# Redesigning a nanobody against a Spirurina globin

A binder for this site has to solve a mixed chemical problem. The target, a globin domain-containing protein from Spirurina nematodes, presents a mostly helical surface where greasy side chains lie among acidic and basic ones. Covering the greasy parts risks stripping water from nearby charges without offering them partners.

Target sequence: MASHAIITSCMDNARSDIAMRIITRTAHKRNDFATFCEALPHKEFLTFCNSVKQFLTDVVKHINSPSKISEISVQFGIDQAARRCCGFKADYFAAMADAIIIECVFLDGAVHPPTETIEAWATLVEPMFSNVRNGYYEQTRYTRKNNMFRQFSERSFDDSANNSPLHCSSPGTSSSKSHIPTPDVVISRF

Starting nanobody (VHH): QVQLVETGGGLVQPGGSLKLSCAASGSTSSIWIMGWYRQAPGKQRELVATMFTNGLTISEDSVKGRFTISRDNAKNTVYLQMNSLKPEDTAVYYCNARDDSDPLEEYWGQGTQVTVSS

Modelled complex:
């Protein structure tokens, strides 16, 4: 479709900072998202940024396969549900979707009329984030069911303890304990 | 309309320091973020550090602990203090500002060269 060609052209011009631009715009629109980002250890924040970049890259790579886009989107939602312990909320998804549309329009470099570029990206992104929400809520539901089962099992078994780390970790990435200072806590007091 | 003027670039030896300055002029009341990008020869422009008007900062891992972004609100000026400079920091440094009154509008300075070599 013509809208797919616009999107593909935009991503051929992709900047290395596209995920950071999306995240900063999202944080501008939602102060609580800014707080979530600030609270992440620096390495975990960079992992989160990379997950956003990878999500967009994978979606555009499969632009002609709606079923693959749906799978990728559901998985992105599942991955963000794992960040609930660090303060991620489903409320952020709408602002993230809007930020993606706007920031990806910048990638076009005014080759197409802005209204056409916005429409192309919005047509892709809006149903994409419906699937993101589906993955997020299904994973949240699964986690609650598991917590209830684990709570029951812990009443029955003393030894199943503690191997769940309580710190946030990126889904799909190893639980490596990188030494990341908490640099923004002091300078982000405003 | 916003114009950005960078100053402070130059040649410095490894381990040295520079302080970049970016002064914004014009219709600056809707600027919500200002920051620094850099572009080395043959590479894409990359974010170095950026600061929201509320003071929140974000910086790339490779400069963390060495570079500090700050601002003077009265002068609409953002600074990048660069310490412990390495040859890998050699690039053209660009100031960037983004305006909330027109979400498709973005401003760039002309760039200032930073060269780190012995």
């Amino acid at each position: 479709m013509a809208s797919h060609a616009i999107i593909t052209s935009c991503m051929d011009n992709a900047r290395s900072d596209i995920a950071m631009r999306i995240i900063t715009r999202t944080a501008h629109k939602r102060n609580d998202f800014a707080t979530f980002c600030e609270a992440l250890p620096h390495k975990e924040f960079l992992t989160f940024c990379n997950s956003v970049k990878q999500f967009l890259t994978d979606v555009v790579k499969h632009i002609n396969s709606p079923s693959k886009i749906s799978e990728i989107s559901v998985q992105f939602g599942i991955d963000q549900a794992a960040r609930r312990c660090c303060g991620f909320k489903a409320d952020y998804f709408a602002a993230m979707a809007d930020a993606i549309i706007i920031e990806c329009v910048f990638l076009d470099g005014a080759v197409h009329p802005p209204t056409e570029t916005i429409e192309a990206w919005a047509t892709l992104v809006e149903p994409m984030f419906s699937n993101v929400r589906n993955g997020y809520y299904e994973q949240t539901r699964y986690t609650r069911k598991n917590n209830m089962f684990r709570q029951f099992s812990e009443r029955s078994f003393d030894d199943s303890a503690n191997n769940s780390p309580l710190h946030c970790s990126s889904p799909g990435t190893s639980s490596s304990k990188s030494h990341i200072p908490t640099p923004d806590v002091v300078i982000s007091r405003f | 309309q916003v114009q950005l003027v960078e100053t402070g670039g130059g040649l410095v030896q490894p381990g040295g320091s520079l302080k970049l300055s970016c002064a914004a002029s014009g219709s600056t009341s809707s600027i919500w973020i200002m920051g620094w990008y850099r572009q080395a020869p043959g590479k894409q422009r990359e974010l170095v550090a950026t600061m929201f008007t509320n003071g929140l900062t974000i910086s790339e891992d490779s400069v963390k602990g060495r570079f500090t972004i700050s601002r003077d609100n009265a002068k609409n000026t953002v600074y990048l203090q660069m310490n412990s400079l390495k040859p890998e920091d050699t690039a053209v440094y660009y100031c960037n500002a983004r305006d909330d009154s027109d979400p498709l509008e973005e401003y760039w300075g002309q760039g200032t060269q930073v060269t780190v070599s012995s």

Numbering runs sequentially along each chain rather than following an antibody scheme. All structures and outcomes here were computed, and none came from an assay. Mutations were always in the binder, and each trial was built on the current lead, initially the starting nanobody.

## Trial 1: Met34Arg + Phe52Leu + Pro103Asp

Met34Arg + Phe52Leu + Pro103Asp yielded a binder predicted to grip the target far less firmly than the current lead. No reliable pose emerged. In CDR1, Met34 had made no steady contact. In CDR2, Phe52 had covered target Thr24, Ala27 and His28, while in CDR3, Pro103 had rested against target Ile102. The new charges may have disturbed the loops, but no single mutation could be blamed.

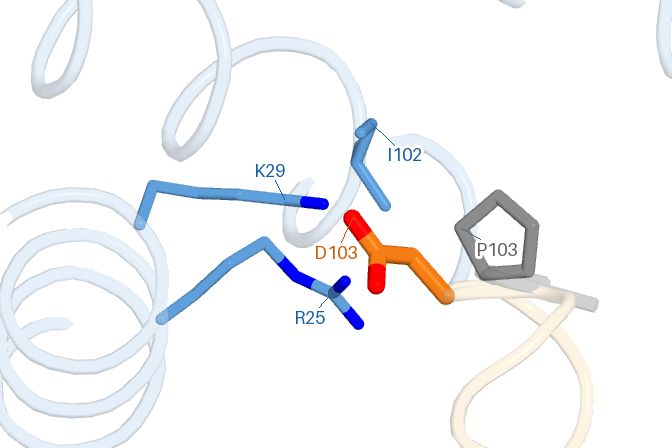
Pro103Asp overlaid on the earlier pose near target Arg25, Lys29 and Ile102, with the old side chain gray, the new one orange and target residues blue. These views use one predicted model apiece and draw its polar contacts as dashes; the description keeps to bonds found in a majority of the models.

## Trial 2: Trp32Phe + Ile33Tyr + Thr57Ser

The Trp32Phe + Ile33Tyr + Thr57Ser variant was dropped, with weaker predicted binding. In CDR1, Phe32 kept tryptophan's contacts with target Arg25 and His28 but missed Thr24, which Tyr33 only grazed. The pose shifted, and Ser57 in CDR2 hydrogen-bonded to the backbone of the target's tail. That apparently did not offset the looser fit along the helix.

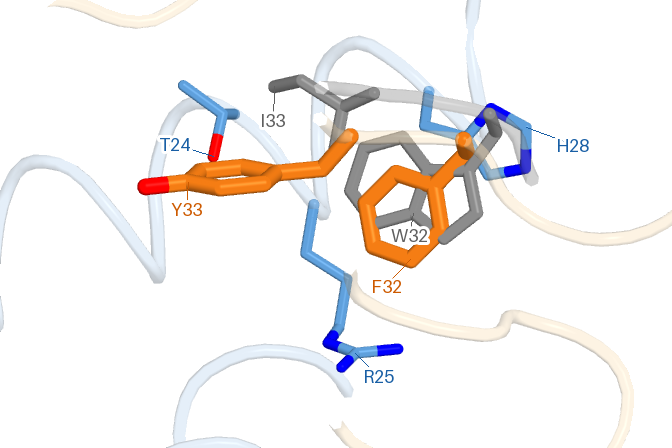
Trp32Phe and Ile33Tyr beside target Thr24, Arg25 and His28.

## Trial 3: Gly55Thr + Thr57Ile + Ser59Pro

The Gly55Thr + Thr57Ile + Ser59Pro variant's predicted affinity increased greatly, making it the current lead. All three mutations lay in CDR2. Thr55 hydrogen-bonded to target Glu38, where glycine had made no steady contact. Ile57 found no lasting partner, and Pro59 only brushed target His42. The pose also moved, so loop shape may have mattered as much as the new bond.

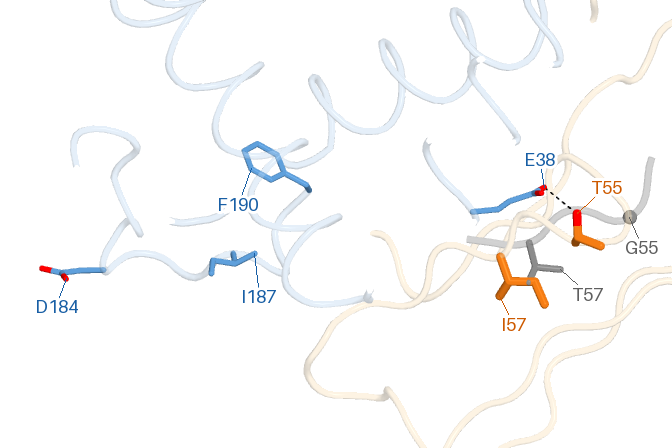
Thr57Ile and Gly55Thr with target Glu38, Asp184, Ile187 and Phe190.

## Trial 4: Phe52Ile + Thr53Ser + Glu106Asp

The predicted binding call for Phe52Ile + Thr53Ser + Glu106Asp was a loss. Ile52 touched target Thr24 instead of Ala27 and His28, Ser53 had no steady contact, and Thr55 lost its bond to target Glu38. In CDR3, the shorter Asp106 touched target Phe106 and kept the salt bridge to Arg21, but not to Arg15. Reduced reach plausibly contributed.

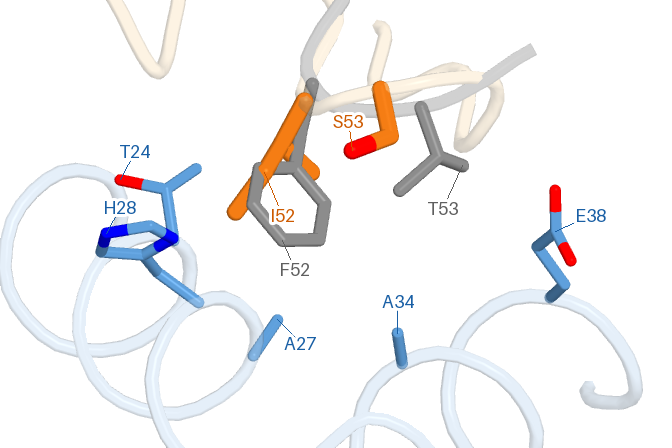
Phe52Ile and Thr53Ser near target Thr24, Ala27, His28 and Glu38.

## Trial 5: Ile33Leu + Thr55Asn + Asp100Val

Ile33Leu + Thr55Asn + Asp100Val gave a binder expected to hold the target far less firmly. It had no dependable pose. In the current lead, Ile33 touched target Thr24, Thr55 bonded to target Glu38, and Asp100 in CDR3 bonded to target His28. Valine's side chain cannot hydrogen-bond, making it one possible cause.

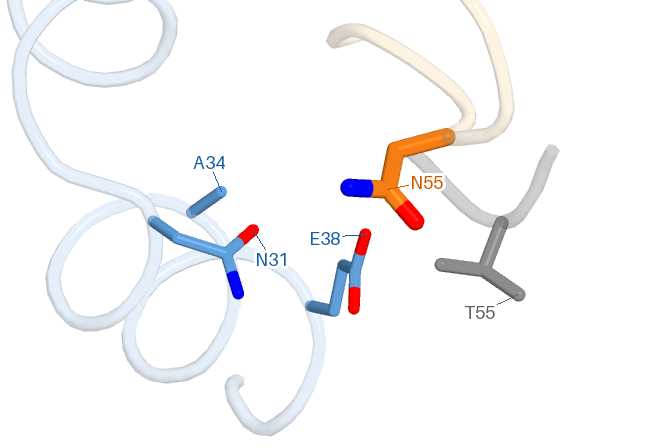
Thr55Asn overlaid on the earlier pose near target Asn31, Ala34 and Glu38.

## Trial 6: Thr53Pro + Arg98His + Asp100Thr

The Thr53Pro + Arg98His + Asp100Thr variant was discarded, with much weaker computed binding. It too lacked a trustworthy pose. Histidine is shorter than arginine and usually neutral, so it was a poor substitute in CDR3 Arg98's salt bridge to target Glu103. Thr100 removed the acid beside target His28, and Pro53 may have strained CDR2.

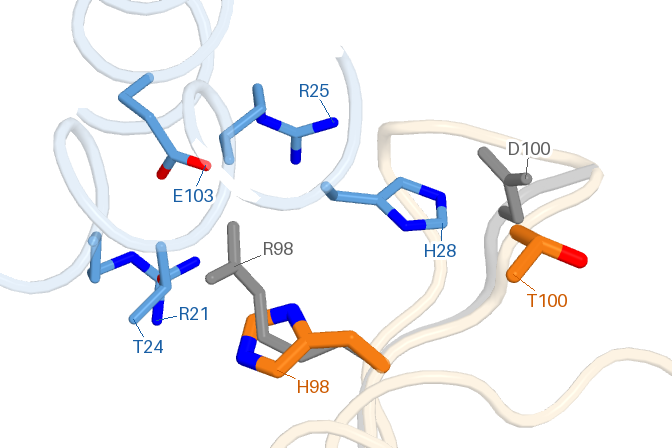
Arg98His and Asp100Thr overlaid on the earlier pose near target Arg21, His28 and Glu103.

## Trial 7: Trp32Ser + Ile33His + Thr55Arg

The Trp32Ser + Ile33His + Thr55Arg variant's predicted affinity decreased sharply. No convincing complex formed in the model. Serine could hardly replace the broad ring that had covered target Thr24, Arg25 and His28, and His33 made the neighboring position polar too. Arg55 might have paired with target Glu38, but nothing showed that it did.

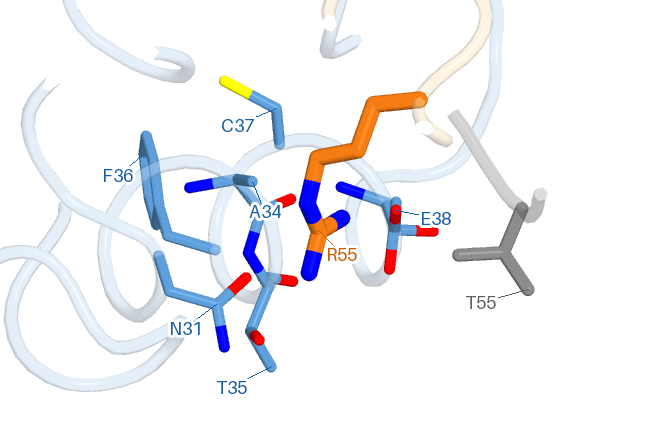
Thr55Arg overlaid on the earlier pose near target Asn31, Ala34 and Glu38.

## Trial 8: Phe52Leu + Thr55Gly + Glu105Ser

The modelled binding call for Phe52Leu + Thr55Gly + Glu105Ser was a gain, and it became the current lead. Leu52 reached target Thr24 as well as Ala27 and His28. Restoring Gly55 sacrificed the bond to target Glu38, but binder Asn54 now hydrogen-bonded to target Asn31 and the Ala27 backbone, and binder Leu56 met target Ala34. Ser105 in CDR3 remained peripheral. A smaller side chain and a flexible glycine may have let CDR2 settle closer.

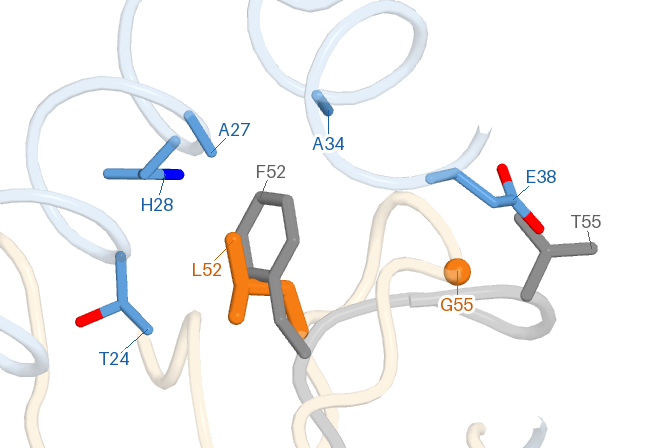
Phe52Leu and Thr55Gly with target Thr24, Ala27, His28, Ala34 and Glu38.

## Trial 9: Trp32Gln + Ile58Thr + Pro59Glu

Trp32Gln + Ile58Thr + Pro59Glu produced a binder with a far weaker predicted grip. Its pose was unresolved. Besides removing the CDR1 ring, it put polar groups where Ile58 had nestled against target Met20, Thr24 and Phe45, and where Pro59 had met target Phe190. Losing so much nonpolar surface was probably costly.

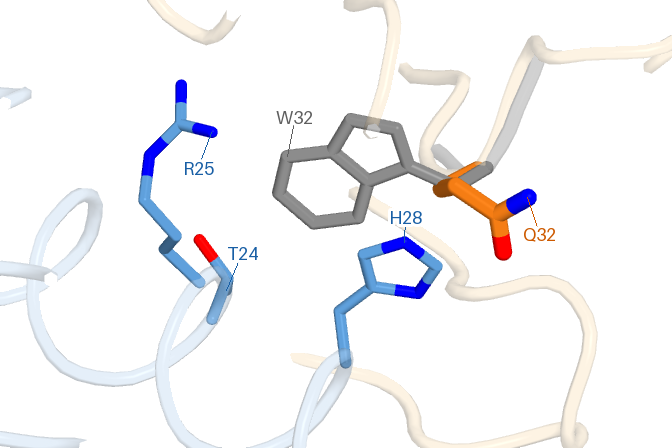
Trp32Gln overlaid on the earlier pose beside target Thr24, Arg25 and His28.

## Trial 10: Leu52Ile + Leu56His + Pro59Tyr

The Leu52Ile + Leu56His + Pro59Tyr variant was set aside, with much poorer predicted binding. In a shifted pose, Ile52 missed target Ala27 and Tyr59 had no steady partner. His56 hydrogen-bonded to target Glu38 but gave up leucine's contacts with Ala34 and Cys37, apparently a poor exchange.

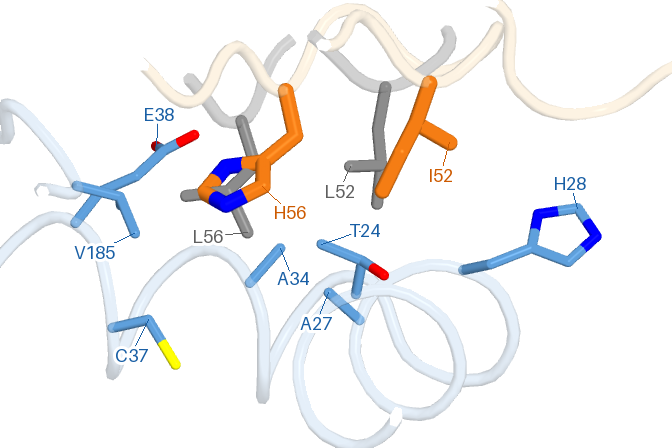
Leu56His and Leu52Ile near target Thr24, Ala27, Ala34, Cys37 and Glu38.

## Trial 11: Trp32Gln + Leu56Met + Pro59Ile

The Trp32Gln + Leu56Met + Pro59Ile variant's computed affinity fell steeply. Met56 kept leucine's contacts and added target Ala27, but Gln32 retained only target His28, and Ile59 left target Phe190. The pose moved, breaking binder Asn54's bond to the target backbone and separating binder Leu104 from target Phe106. New contacts, including a salt bridge from Asp100 to target Lys29, evidently did not compensate.

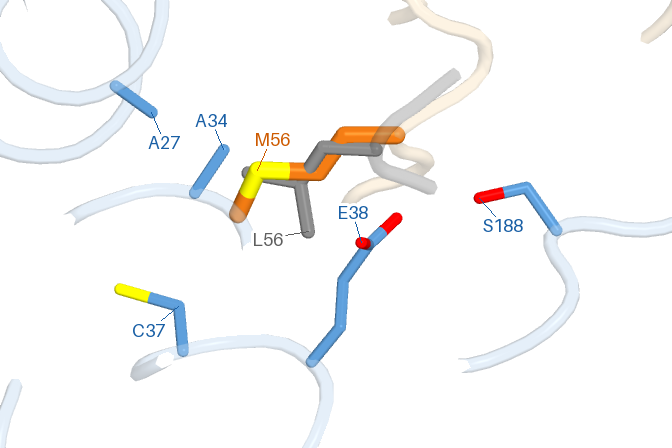
Leu56Met beside target Ala27, Ala34, Cys37 and Glu38.

## Trial 12: Leu52Phe + Pro59Ser + Pro103Asp

The predicted binding call for Leu52Phe + Pro59Ser + Pro103Asp was a large loss. No credible pose was found. Phe52 and Ser59 had both belonged to the starting design, so suspicion fell on Asp103, which also appeared in trial 1. Proline's rigidity may have helped shape CDR3, where its backbone had bonded to target Arg25.

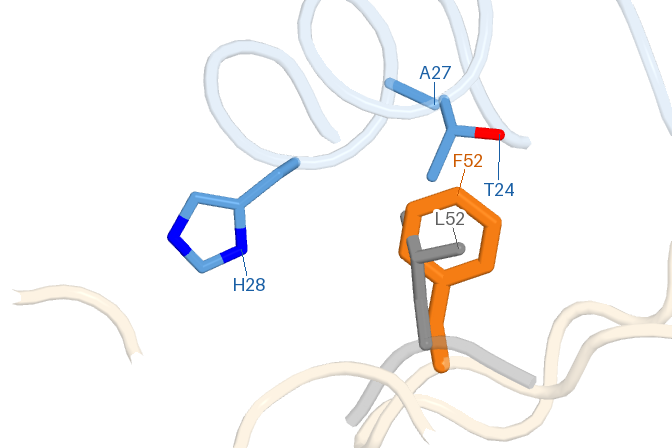
Leu52Phe with target Thr24, Ala27 and His28.

## Trial 13: Thr50Ser + Leu52Asp + Ile58Leu

Thr50Ser + Leu52Asp + Ile58Leu yielded a binder modelled as gripping far less firmly. Asp52 lost leucine's contacts, Leu58 no longer reached target Phe45, and Ser50 gave up a faint touch on target Thr24. Binder Asn54's hydrogen bonds also vanished. A carboxylate resists burial, which may have loosened CDR2 from the helix.

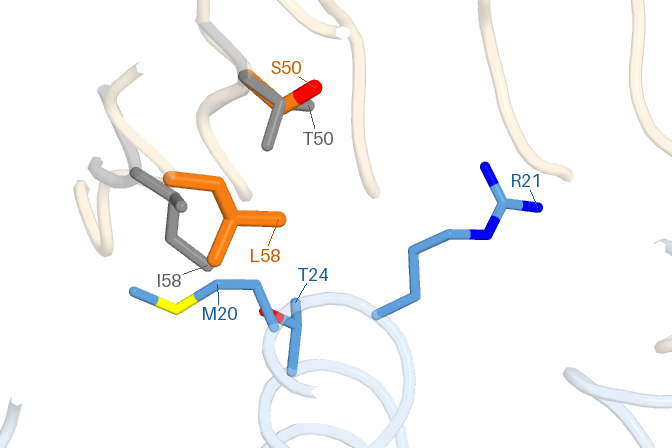
Ile58Leu and Thr50Ser near target Met20, Arg21 and Thr24, with the old binder laid onto the new pose.

## Trial 14: Leu56Ile + Ile58Thr + Ser105Gln

The Leu56Ile + Ile58Thr + Ser105Gln variant was dropped, with far weaker expected binding. The pose shifted, and Ile56 left target Ala34, Cys37 and Glu38 for Phe190 in the tail. Thr58 merely skimmed target Met20 and Arg189, while Gln105 stayed peripheral. Both branching and greasiness seemed to matter in CDR2.

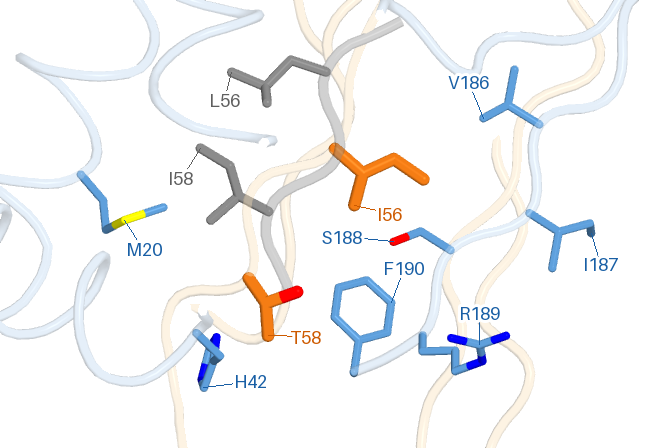
Leu56Ile and Ile58Thr near target Met20, His42, Arg189 and Phe190.

## Trial 15: Trp32Tyr + Ile57Thr + Pro59Ser

The Trp32Tyr + Ile57Thr + Pro59Ser variant's predicted affinity was roughly maintained, and the current lead stayed. Tyr32 touched only target His28, and positions 57 and 59 let go of the target's tail. Meanwhile, binder Asp100 paired with target Lys29 and binder Glu106 met target Phe106, perhaps balancing those losses.

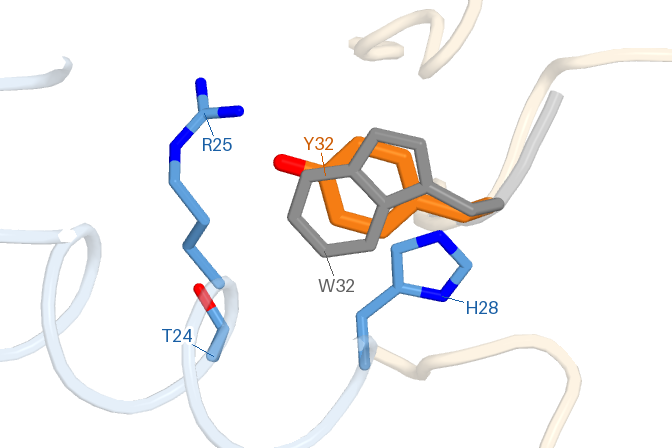
Trp32Tyr beside target Thr24, Arg25 and His28.

## Trial 16: Ile33Glu + Pro59Ser + Arg98Lys

The computed binding call for Ile33Glu + Pro59Ser + Arg98Lys was a gain, making it the current lead. Glu33 only grazed target Thr24, and Ser59 left target Phe190. Lys98 lost arginine's bonds to target Thr24 and Glu103, but was no longer close to the like-charged target Arg25. In the framework, Tyr37 switched its hydrogen bond from target Asp17 to Arg21, while Leu47 engaged target Asp17. Reduced repulsion on this basic helix may have helped, though the contacts did not fully explain the gain.

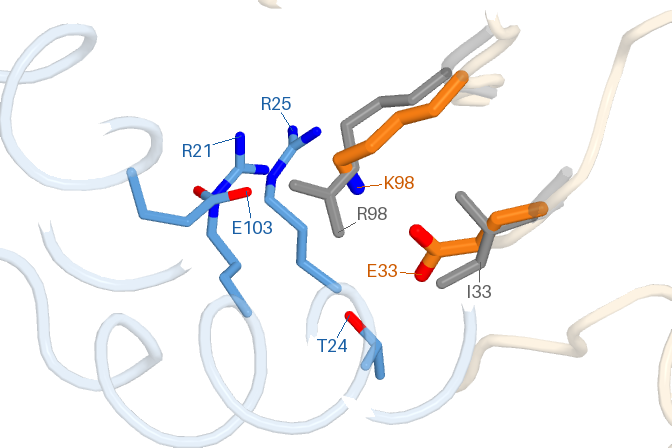
Arg98Lys and Ile33Glu with target Arg21, Thr24, Arg25 and Glu103.

## The resulting design

Trial 16 gave the best design overall: QVQLVETGGGLVQPGGSLKLSCAASGSTSSIWEMGWYRQAPGKQRELVATMLTNGLIISEDSVKGRFTISRDNAKNTVYLQMNSLKPEDTAVYYCNAKDDSDPLSEYWGQGTQVTVSS

It carried Ile33Glu + Phe52Leu + Thr57Ile + Arg98Lys + Glu105Ser, with positions 55 and 59 back at their original residues. It was predicted to bind far better than the start, with a confidently modelled interface.

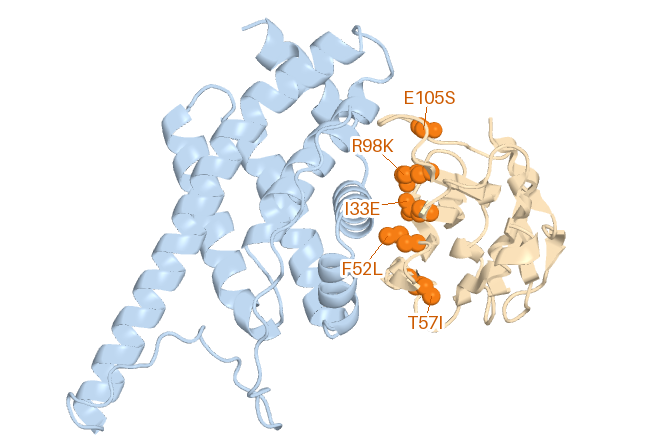
The final complex, with the target pale blue, the binder pale orange and side chains that differ from the start as orange spheres.

## What this target wants from a binder

The predictions favored shape-matched nonpolar side chains in CDR2: Leu52 over target Thr24, Ala27 and His28, Leu56 against target Ala34, Cys37 and Glu38, and Ile58 on target Met20 and Phe45. They also favored a large aromatic at binder position 32, with tryptophan covering the most and tyrosine tolerated in one combination. Binder Leu104 covered another greasy patch around target Ile102, Val105 and Phe106, though it was never varied.

Polar contacts surrounded these anchors. Binder Asn54 bonded to target Asn31, Asp100 to target His28, framework Asp61 to target His42, and Glu106 and Tyr37 to target Arg21. Contacts with the target's tail appeared dispensable.

The predictions argued against nonaromatic polar residues at binder position 32, isoleucine or aspartate at 52, replacing Leu56 or Ile58, removing the acid at 100, and aspartate at 103. Because every trial combined mutations, each of these preferences remains an inference.